Researcher: How does a nanobody grip a patch of strands and loops where hydrophobic side chains lie among positively charged lysines? That is the problem posed by this T9SS type A sorting domain-containing protein from Kaistella.

The target sequence, possibly a single domain, is: MALDNIKVYENVLATQNATKSTLKFYPNPVKDILTISDVKEISSYTIFDISGKKVLSNSAKTSKLELNVSQLKPGMYVVKANSDGVLKTFKFIKK

The starting nanobody is: EVQLVESGGGLVQAGGSLRLSCVASGIIIKNNLTAWYRQPPGNERDWVATILDSYLKYADSVKGRFTVSRDNAKNTLYLQMNSLEPEDTATYYCWDNKYEIWGQGTLVTVSS

The two are predicted to dock like this:
């Protein structure tokens, strides 16, 4: 199962120790529940719509989040999640 | 270090065209949500257009007249503005969502 939307979220800034993201998210596209998981604890997340407006934001204390996105309009969204002190970014499609 | 620099603003007559550029340095913008905003004199900063991968979206007031695009090889965001109106007079800013940074802005003045 390929999670292509995680693979190139530019978590790697010009560093000698290029590190691949361990954060996973599914399903994509998503209808109701977006699952976000990482090997380390996720401490916060923020979801932005295509215009850059924050549409959902909260703290967390879990390695596996299940977010109810059923109220979001269909479209493309960007997520920033803080995991292990690192801000990780990915995009998903809401259907 | 990490910055966005807009250019291409200036004085133009109504009905004219301008192309704005936003060059990013210290970051790569090709997969980020990047956007143009504008701040008319004495008003709040308003969203204008966004590009994210193949998704383009525009504010209703500029739809059909403005086109946002990105040249990934040059790490540059563009805004092509056609059929300019005096109401388009504003300082135009580019914005990168991933790093939450703004450019310094470039002033566009549309005279009647």

Modeller: Every verdict on binding here, like every structure, is computed rather than measured. Numbering runs sequentially along each chain, without an antibody scheme. Initially, the binder's CDR2 lies against target Ile50, Met76 and Lys91, its CDR3 meets target Phe48, Lys80 and Thr89, and its framework touches target Ser51.

Researcher: What happens with K57Y in CDR2 and K98Y in CDR3?

Modeller: Predicted affinity increases, making this mutant the running best. Tyr57 rests on target Ile50, as the lysine does. Tyr98 keeps target Thr89, reaches Leu87 and adds a backbone hydrogen bond to Lys80. The pose shifts, bringing binder Trp47 onto target Ile50 while binder Asn31 loses its hydrogen bond to target Lys91. Trading positive charges for rings plausibly suits this surface, though neither substitution can take sole credit.

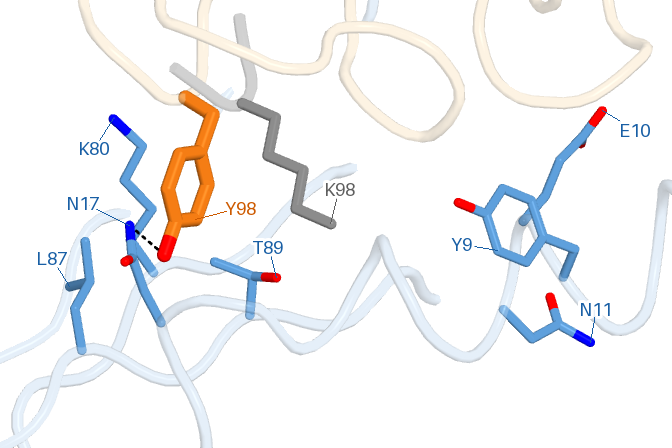
K98Y is shown near target Lys80, Leu87 and Thr89, with the old side chain gray, the new one orange and target residues blue. Throughout, dashed lines are the polar contacts of just the one model drawn; the description keeps to bonds found in a majority of the models.

Researcher: And L52Y with Y57D, both in CDR2?

Modeller: That mutant is expected to be a far weaker binder. In the running best, Leu52 nestles against target Met76, Val78 and Lys91, and Tyr57 covers target Ile50. No reliable pose emerges, so crowding at 52 and a charge beside a hydrophobic residue are only possible explanations.

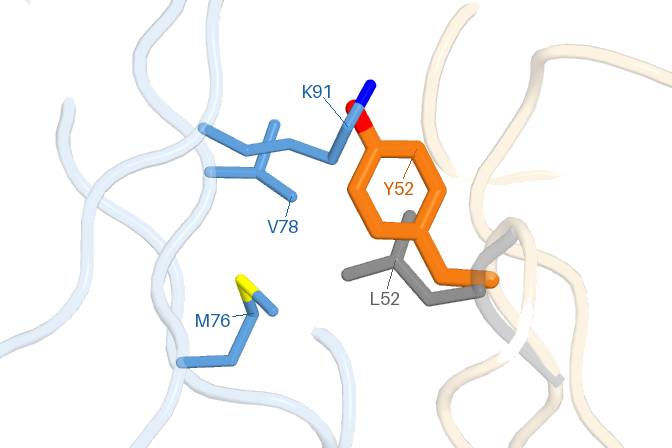
L52Y is overlaid on the earlier pose beside target Met76, Val78 and Lys91.

Researcher: What about N31G in CDR1 with T50Y in CDR2?

Modeller: Computed binding goes down sharply. Binder Asn31 has no lasting contact to lose, but binder Thr50 lies against target Ile50 and hydrogen-bonds to its backbone. The mutant cannot be placed with confidence. Tyrosine may be too large there, although glycine could also loosen CDR1.

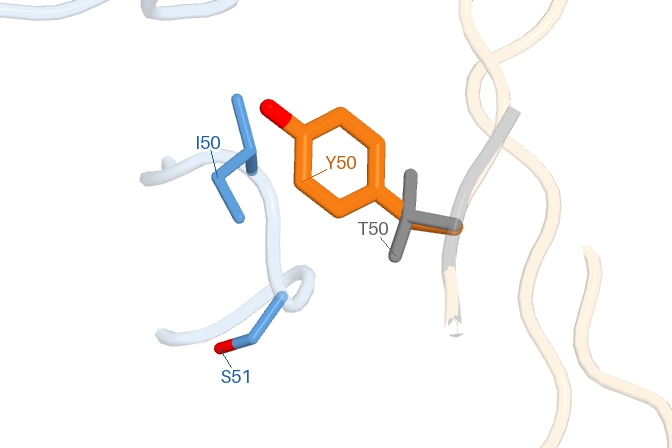
T50Y is overlaid on the earlier pose beside target Ile50 and Ser51.

Researcher: How does Y57R fare alone?

Modeller: It underperforms in silico. Arginine still touches target Ile50, which gains binder Leu52 and Tyr55 as neighbours but loses binder Trp47. A neutral ring probably covers that hydrophobic side chain better than a flexible, charged chain does.

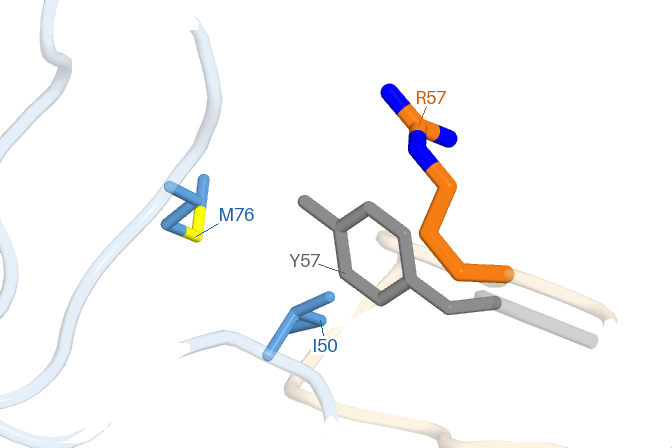
Y57R is shown with target Ile50 and Met76.

Researcher: What does N97Q do in CDR3?

Modeller: It is expected to hurt. Both amides lie against target Phe48, but Gln97 lacks the backbone hydrogen bond that Asn97 makes to target Lys80. The extra methylene may nudge the loop out of position.

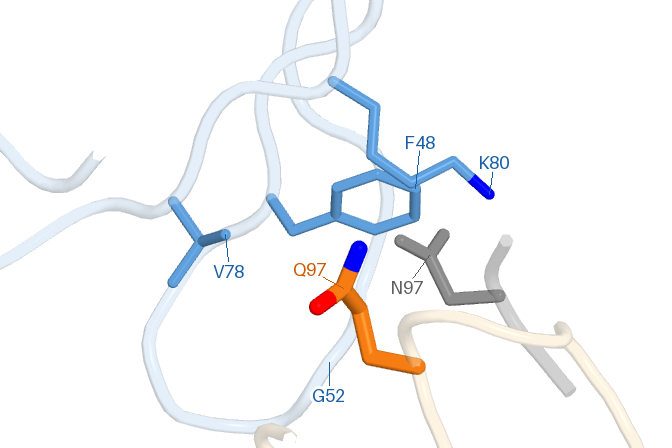
N97Q appears among target Phe48, Gly52, Val78 and Lys80.

Researcher: Suppose CDR2 takes D53G and Y57L.

Modeller: Predicted affinity decreases greatly. Glycine removes the salt bridge between binder Asp53 and target Lys91, while leucine replaces the ring over target Ile50. Losing the charge pair is a plausible cause, but there is no trustworthy pose, and the two effects cannot be separated.

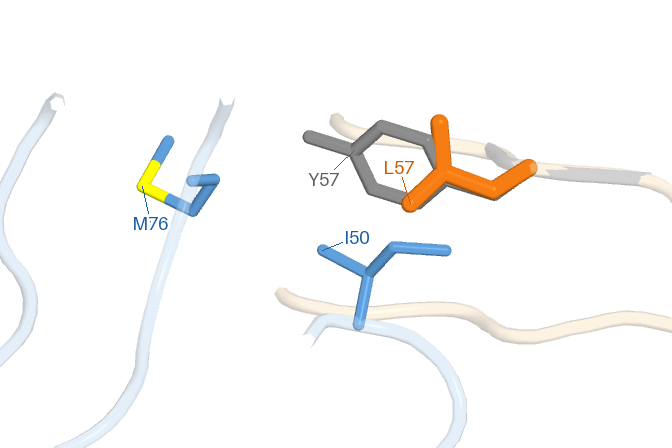
Y57L is overlaid on the earlier pose near target Ile50 and Met76.

Researcher: And N97L, back in CDR3?

Modeller: This mutant outperforms in silico and becomes the running best. Leu97 preserves asparagine's contact with target Phe48 and the backbone hydrogen bond to Lys80, and adds packing against target Val78 and Lys80. A backbone bond needs no polar side chain, so leucine seems free to fill a hydrophobic space, perhaps using the lysine's hydrocarbon stem as one wall.

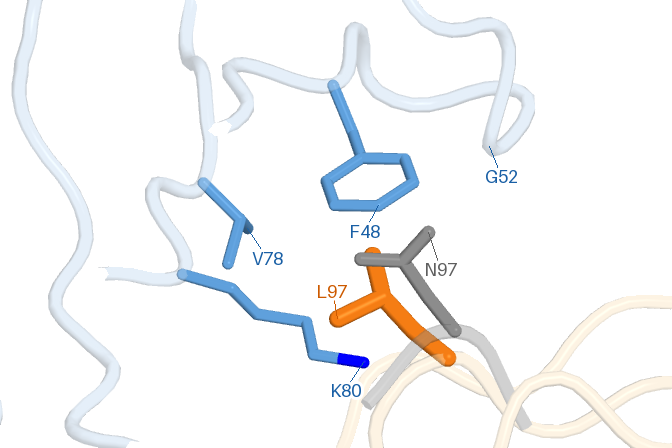
N97L appears among target Phe48, Gly52, Val78 and Lys80.

Researcher: What if Y57K and Y98K restore the original lysines?

Modeller: Computed binding goes down a long way. Lys57 still meets target Ile50. Lys98 keeps the backbone bond to target Lys80 but loses the tyrosine's current contacts, target Asn11 and Thr89. In the shifted pose, binder Glu100 also leaves target Phe48 and its salt bridge with Lys54. This again suggests that the rings suit the site better than positive charges.

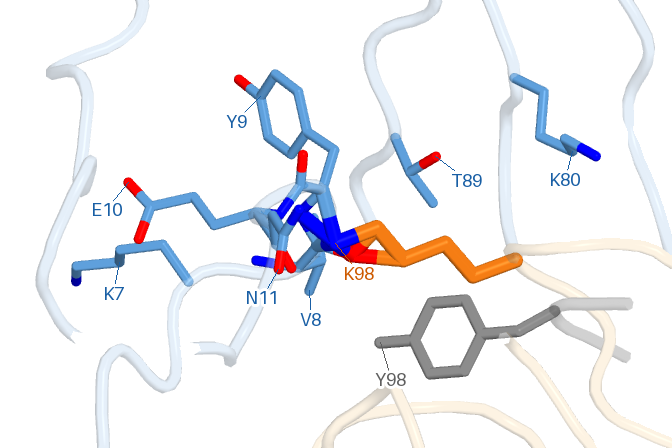
Y98K is shown with target residues including Asn11, Lys80 and Thr89.

Researcher: How about N31H in CDR1?

Modeller: It is expected to help, and it joins the running best. Asn31 has no stable partner, and His31 only grazes target Glu10. The pose shifts so that binder Trp95 gains target Phe48, while binder Leu97 loses its packing against target Lys80. The benefit may be indirect, since histidine's own contact hardly explains it.

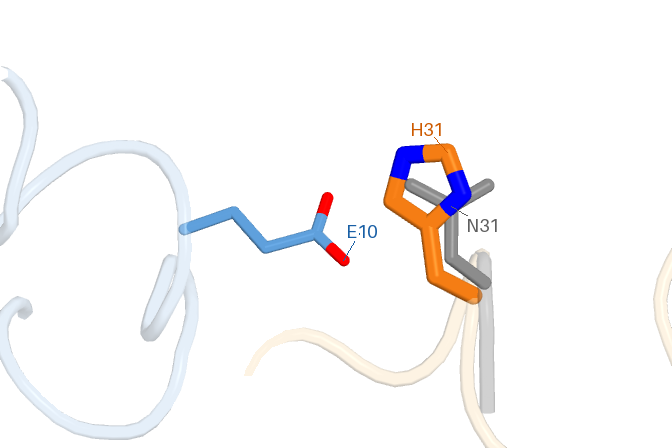
N31H is shown near target Glu10, with the old binder overlaid on the new pose.

Researcher: What follows from T50S and Y55P in CDR2?

Modeller: The mutant is expected to be a much weaker binder. Ser50 retains the hydrogen bond to the backbone of target Ile50 but, lacking threonine's methyl group, loses the packing. Pro55 gives up tyrosine's contact with target Met76, and binder Trp95 slips off target Phe48. Either substitution could be responsible, and proline may also distort the loop.

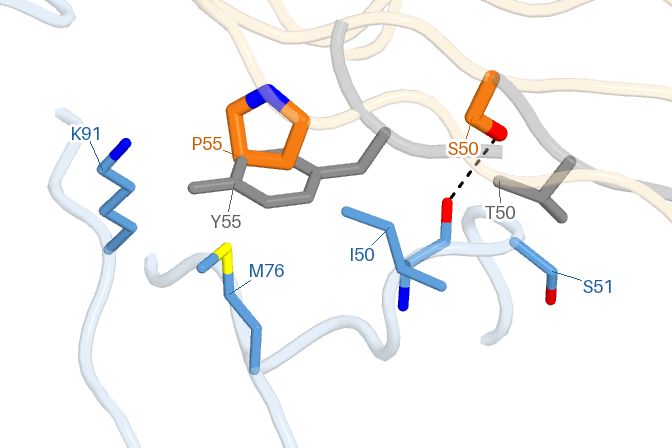
T50S and Y55P are shown with target Ile50, Ser51, Met76 and Lys91.

Researcher: And I28W with L33H in CDR1?

Modeller: Together they underperform badly in silico. Neither residue at binder position 28 holds on to the target. His33 keeps leucine's contact with target Ile50, adds a hydrogen bond to its backbone and reaches Val78, while binder Tyr98 loses target Leu87 as the pose moves. The contacts alone don't explain so large a drop; burying a polar ring may cost more than its bond repays.

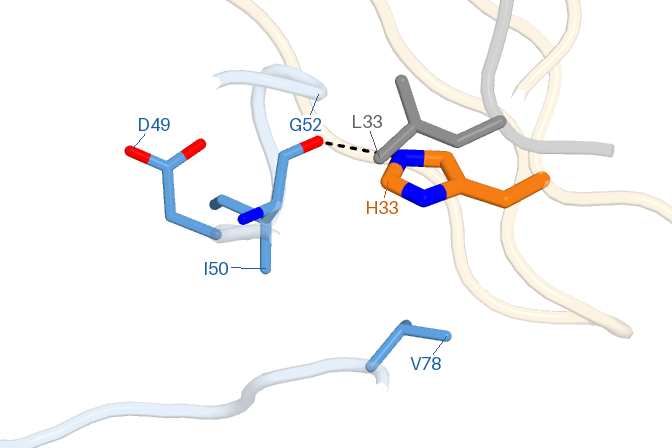
L33H is shown with target Asp49, Ile50, Gly52 and Val78.

Researcher: What do W95Y and Y98V do in CDR3?

Modeller: Predicted affinity decreases steeply. Trp95 lies across target Phe48 and Gly52, whereas Tyr95 finds no lasting contact. Val98 keeps target Thr89 and the backbone bond to Lys80, but trades Leu87 for Asn11. Tryptophan's broad ring may suit the open surface over a glycine, though its role is not isolated here.

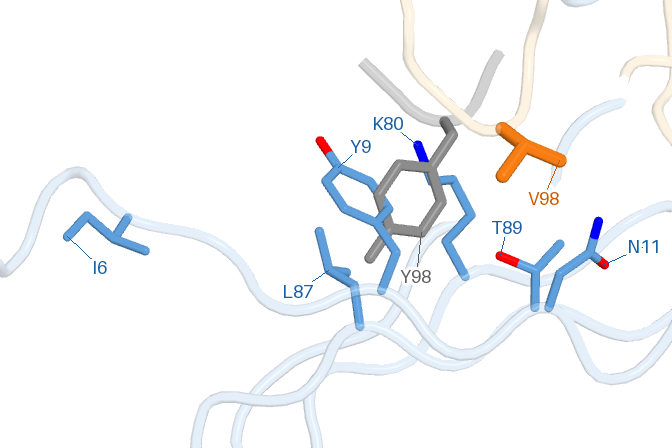
Y98V is shown with target residues including Asn11, Lys80, Leu87 and Thr89.

Researcher: Consider T50D and L52D in CDR2.

Modeller: They are expected to hurt severely, and no dependable pose results. In the running best, Thr50 fits against target Ile50, and Leu52 against target Val78 and Lys91. Despite the nearby lysine, carboxylates probably pay too much to shed water at such hydrophobic spots.

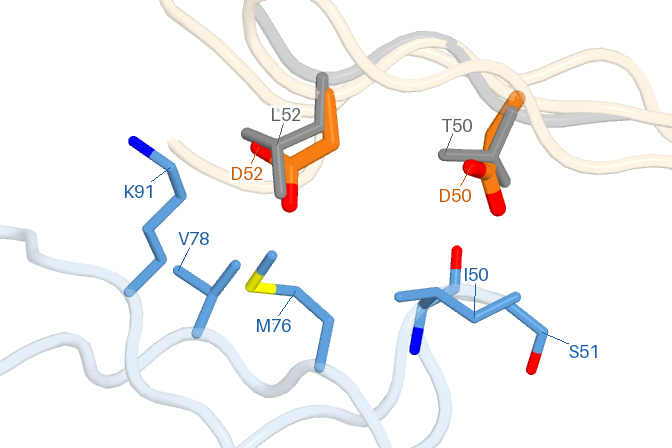
T50D and L52D are overlaid on the earlier pose near target Ile50, Met76, Val78 and Lys91.

Researcher: What about I28N in CDR1 with Y98K in CDR3?

Modeller: Computed binding goes down. Binder position 28 still has no steady partner. Lys98 holds the backbone bond to target Lys80 but loses Leu87 and Thr89, and the shift takes binder Trp95 and Glu100 off target Phe48. The lost packing offers a likely explanation, without excluding an effect of Asn28.

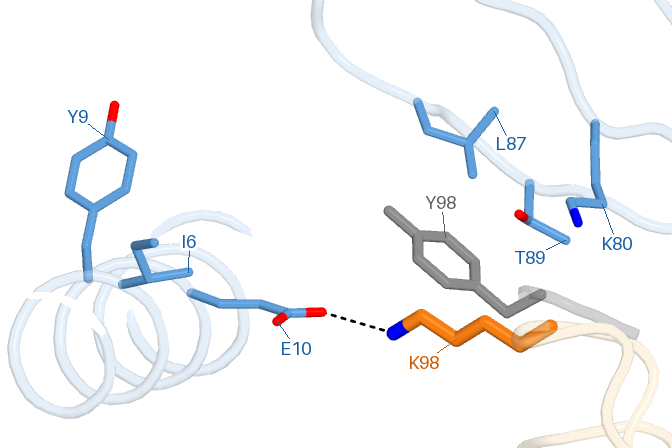
Y98K is shown with target residues including Lys80, Leu87 and Thr89.

Researcher: And Y57L in CDR2 with L97E in CDR3?

Modeller: This is expected to be a far weaker binder, with no convincing placement on the target. The substitutions replace the ring on target Ile50 and the leucine against target Phe48 and Val78. Glutamate may be poorly suited to that hydrophobic pair even with Lys80 close by, but Y57L could share the blame.

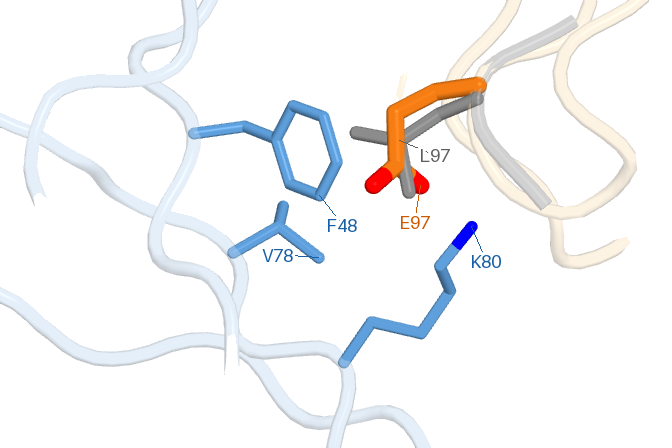
L97E is overlaid on the earlier pose beside target Phe48, Val78 and Lys80.

Researcher: How do Y98H and Y99M fare in CDR3?

Modeller: The mutant underperforms in silico. His98 keeps target Thr89 and the backbone bond to Lys80 but misses Leu87. Met99 reaches target Val8, where Tyr99 has no stable contact, yet binder Trp95 and Glu100 leave target Phe48. The new contact apparently fails to offset those losses.

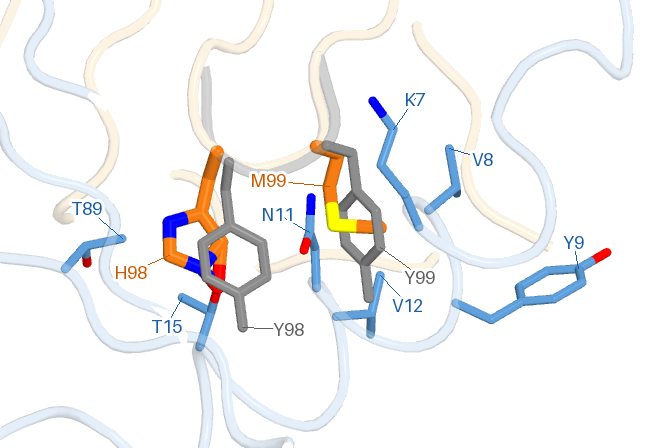
Y98H and Y99M are shown near target Val8, Asn11 and Thr89, with the old binder overlaid on the new pose.

Researcher: What does T50N do alone in CDR2?

Modeller: Predicted affinity decreases sharply. Binder Thr50 both touches target Ile50 and bonds to its backbone, while the asparagine mutant has no reliable pose. Polarity alone seems insufficient; the position may need threonine's compact pairing of hydroxyl and methyl.

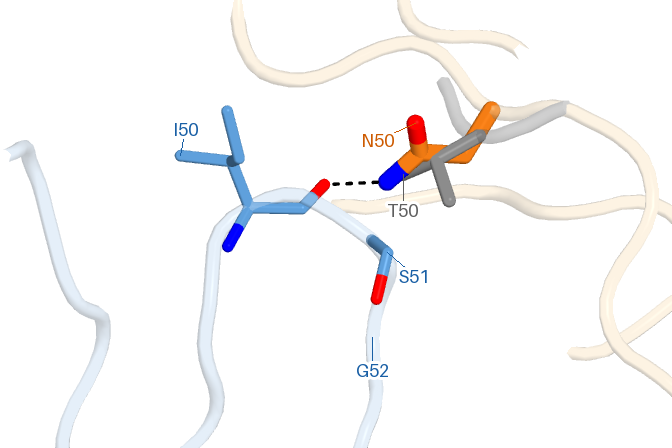
T50N is shown with target Ile50, Ser51 and Gly52.

Researcher: And I28Y with L33V in CDR1?

Modeller: The pair is expected to hurt a great deal. Tyr28, like isoleucine, makes no persistent contact. Val33 loses leucine's hold on target Ile50 and merely brushes Val78. As the pose shifts, binder Tyr99 gains target Tyr9, but CDR3 loses contacts with target Phe48 and Leu87. Valine may be too short, though Tyr28 could also alter the loop.

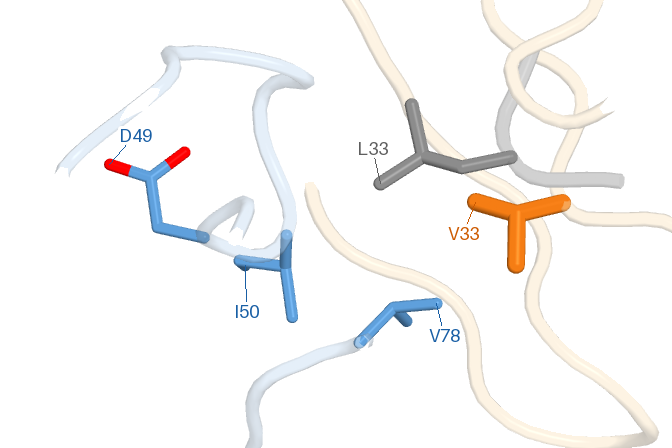
L33V is shown with target Asp49, Ile50 and Val78.

Researcher: Which design stands highest overall?

Modeller: The one carrying N31H, K57Y, N97L and K98Y. It is expected to be a far stronger binder than the start, with moderate confidence in its modelled interface.

Its sequence is: EVQLVESGGGLVQAGGSLRLSCVASGIIIKHNLTAWYRQPPGNERDWVATILDSYLYYADSVKGRFTVSRDNAKNTLYLQMNSLEPEDTATYYCWDLYYEIWGQGTLVTVSS

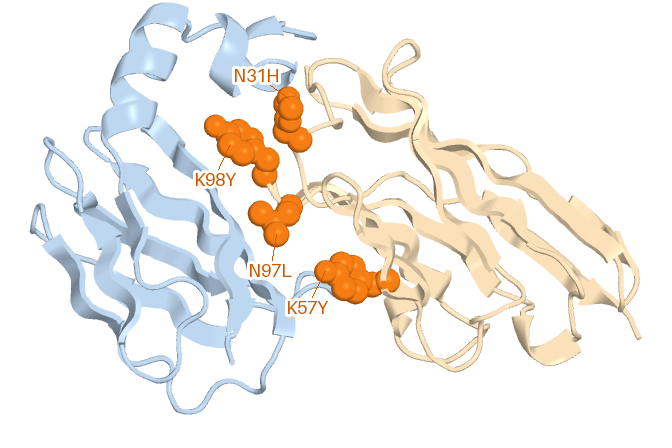
The whole complex shows the target in pale blue and the binder in pale orange, with side chains that differ from the start as orange spheres.

Researcher: So what does this target want from a binder?

Modeller: The predictions favor hydrophobic cover secured by backbone hydrogen bonds. Binder Leu33, Trp47, Thr50 and Tyr57 surround target Ile50, while binder Thr50 and Tyr37 bond to that loop's backbone. Binder Leu52 and Tyr55 cover target Val78 and Met76. In CDR3, they favor broad Trp95 and aliphatic Leu97 on target Phe48, with aromatic Tyr98 reaching target Leu87 and Thr89. The binder's acids pair with the target's lysines, Asp53 with Lys91 and Glu100 with Lys54 and Lys80. Histidine is preferred over asparagine at binder position 31, for unclear reasons.

Single substitutions in the binder argue against asparagine at 50, arginine at 57 and glutamine at 97. Less directly, the paired ones argue against lysine at 98, acids at hydrophobic contacts, removing Asp53, and shrinking the side chains that carry the packing.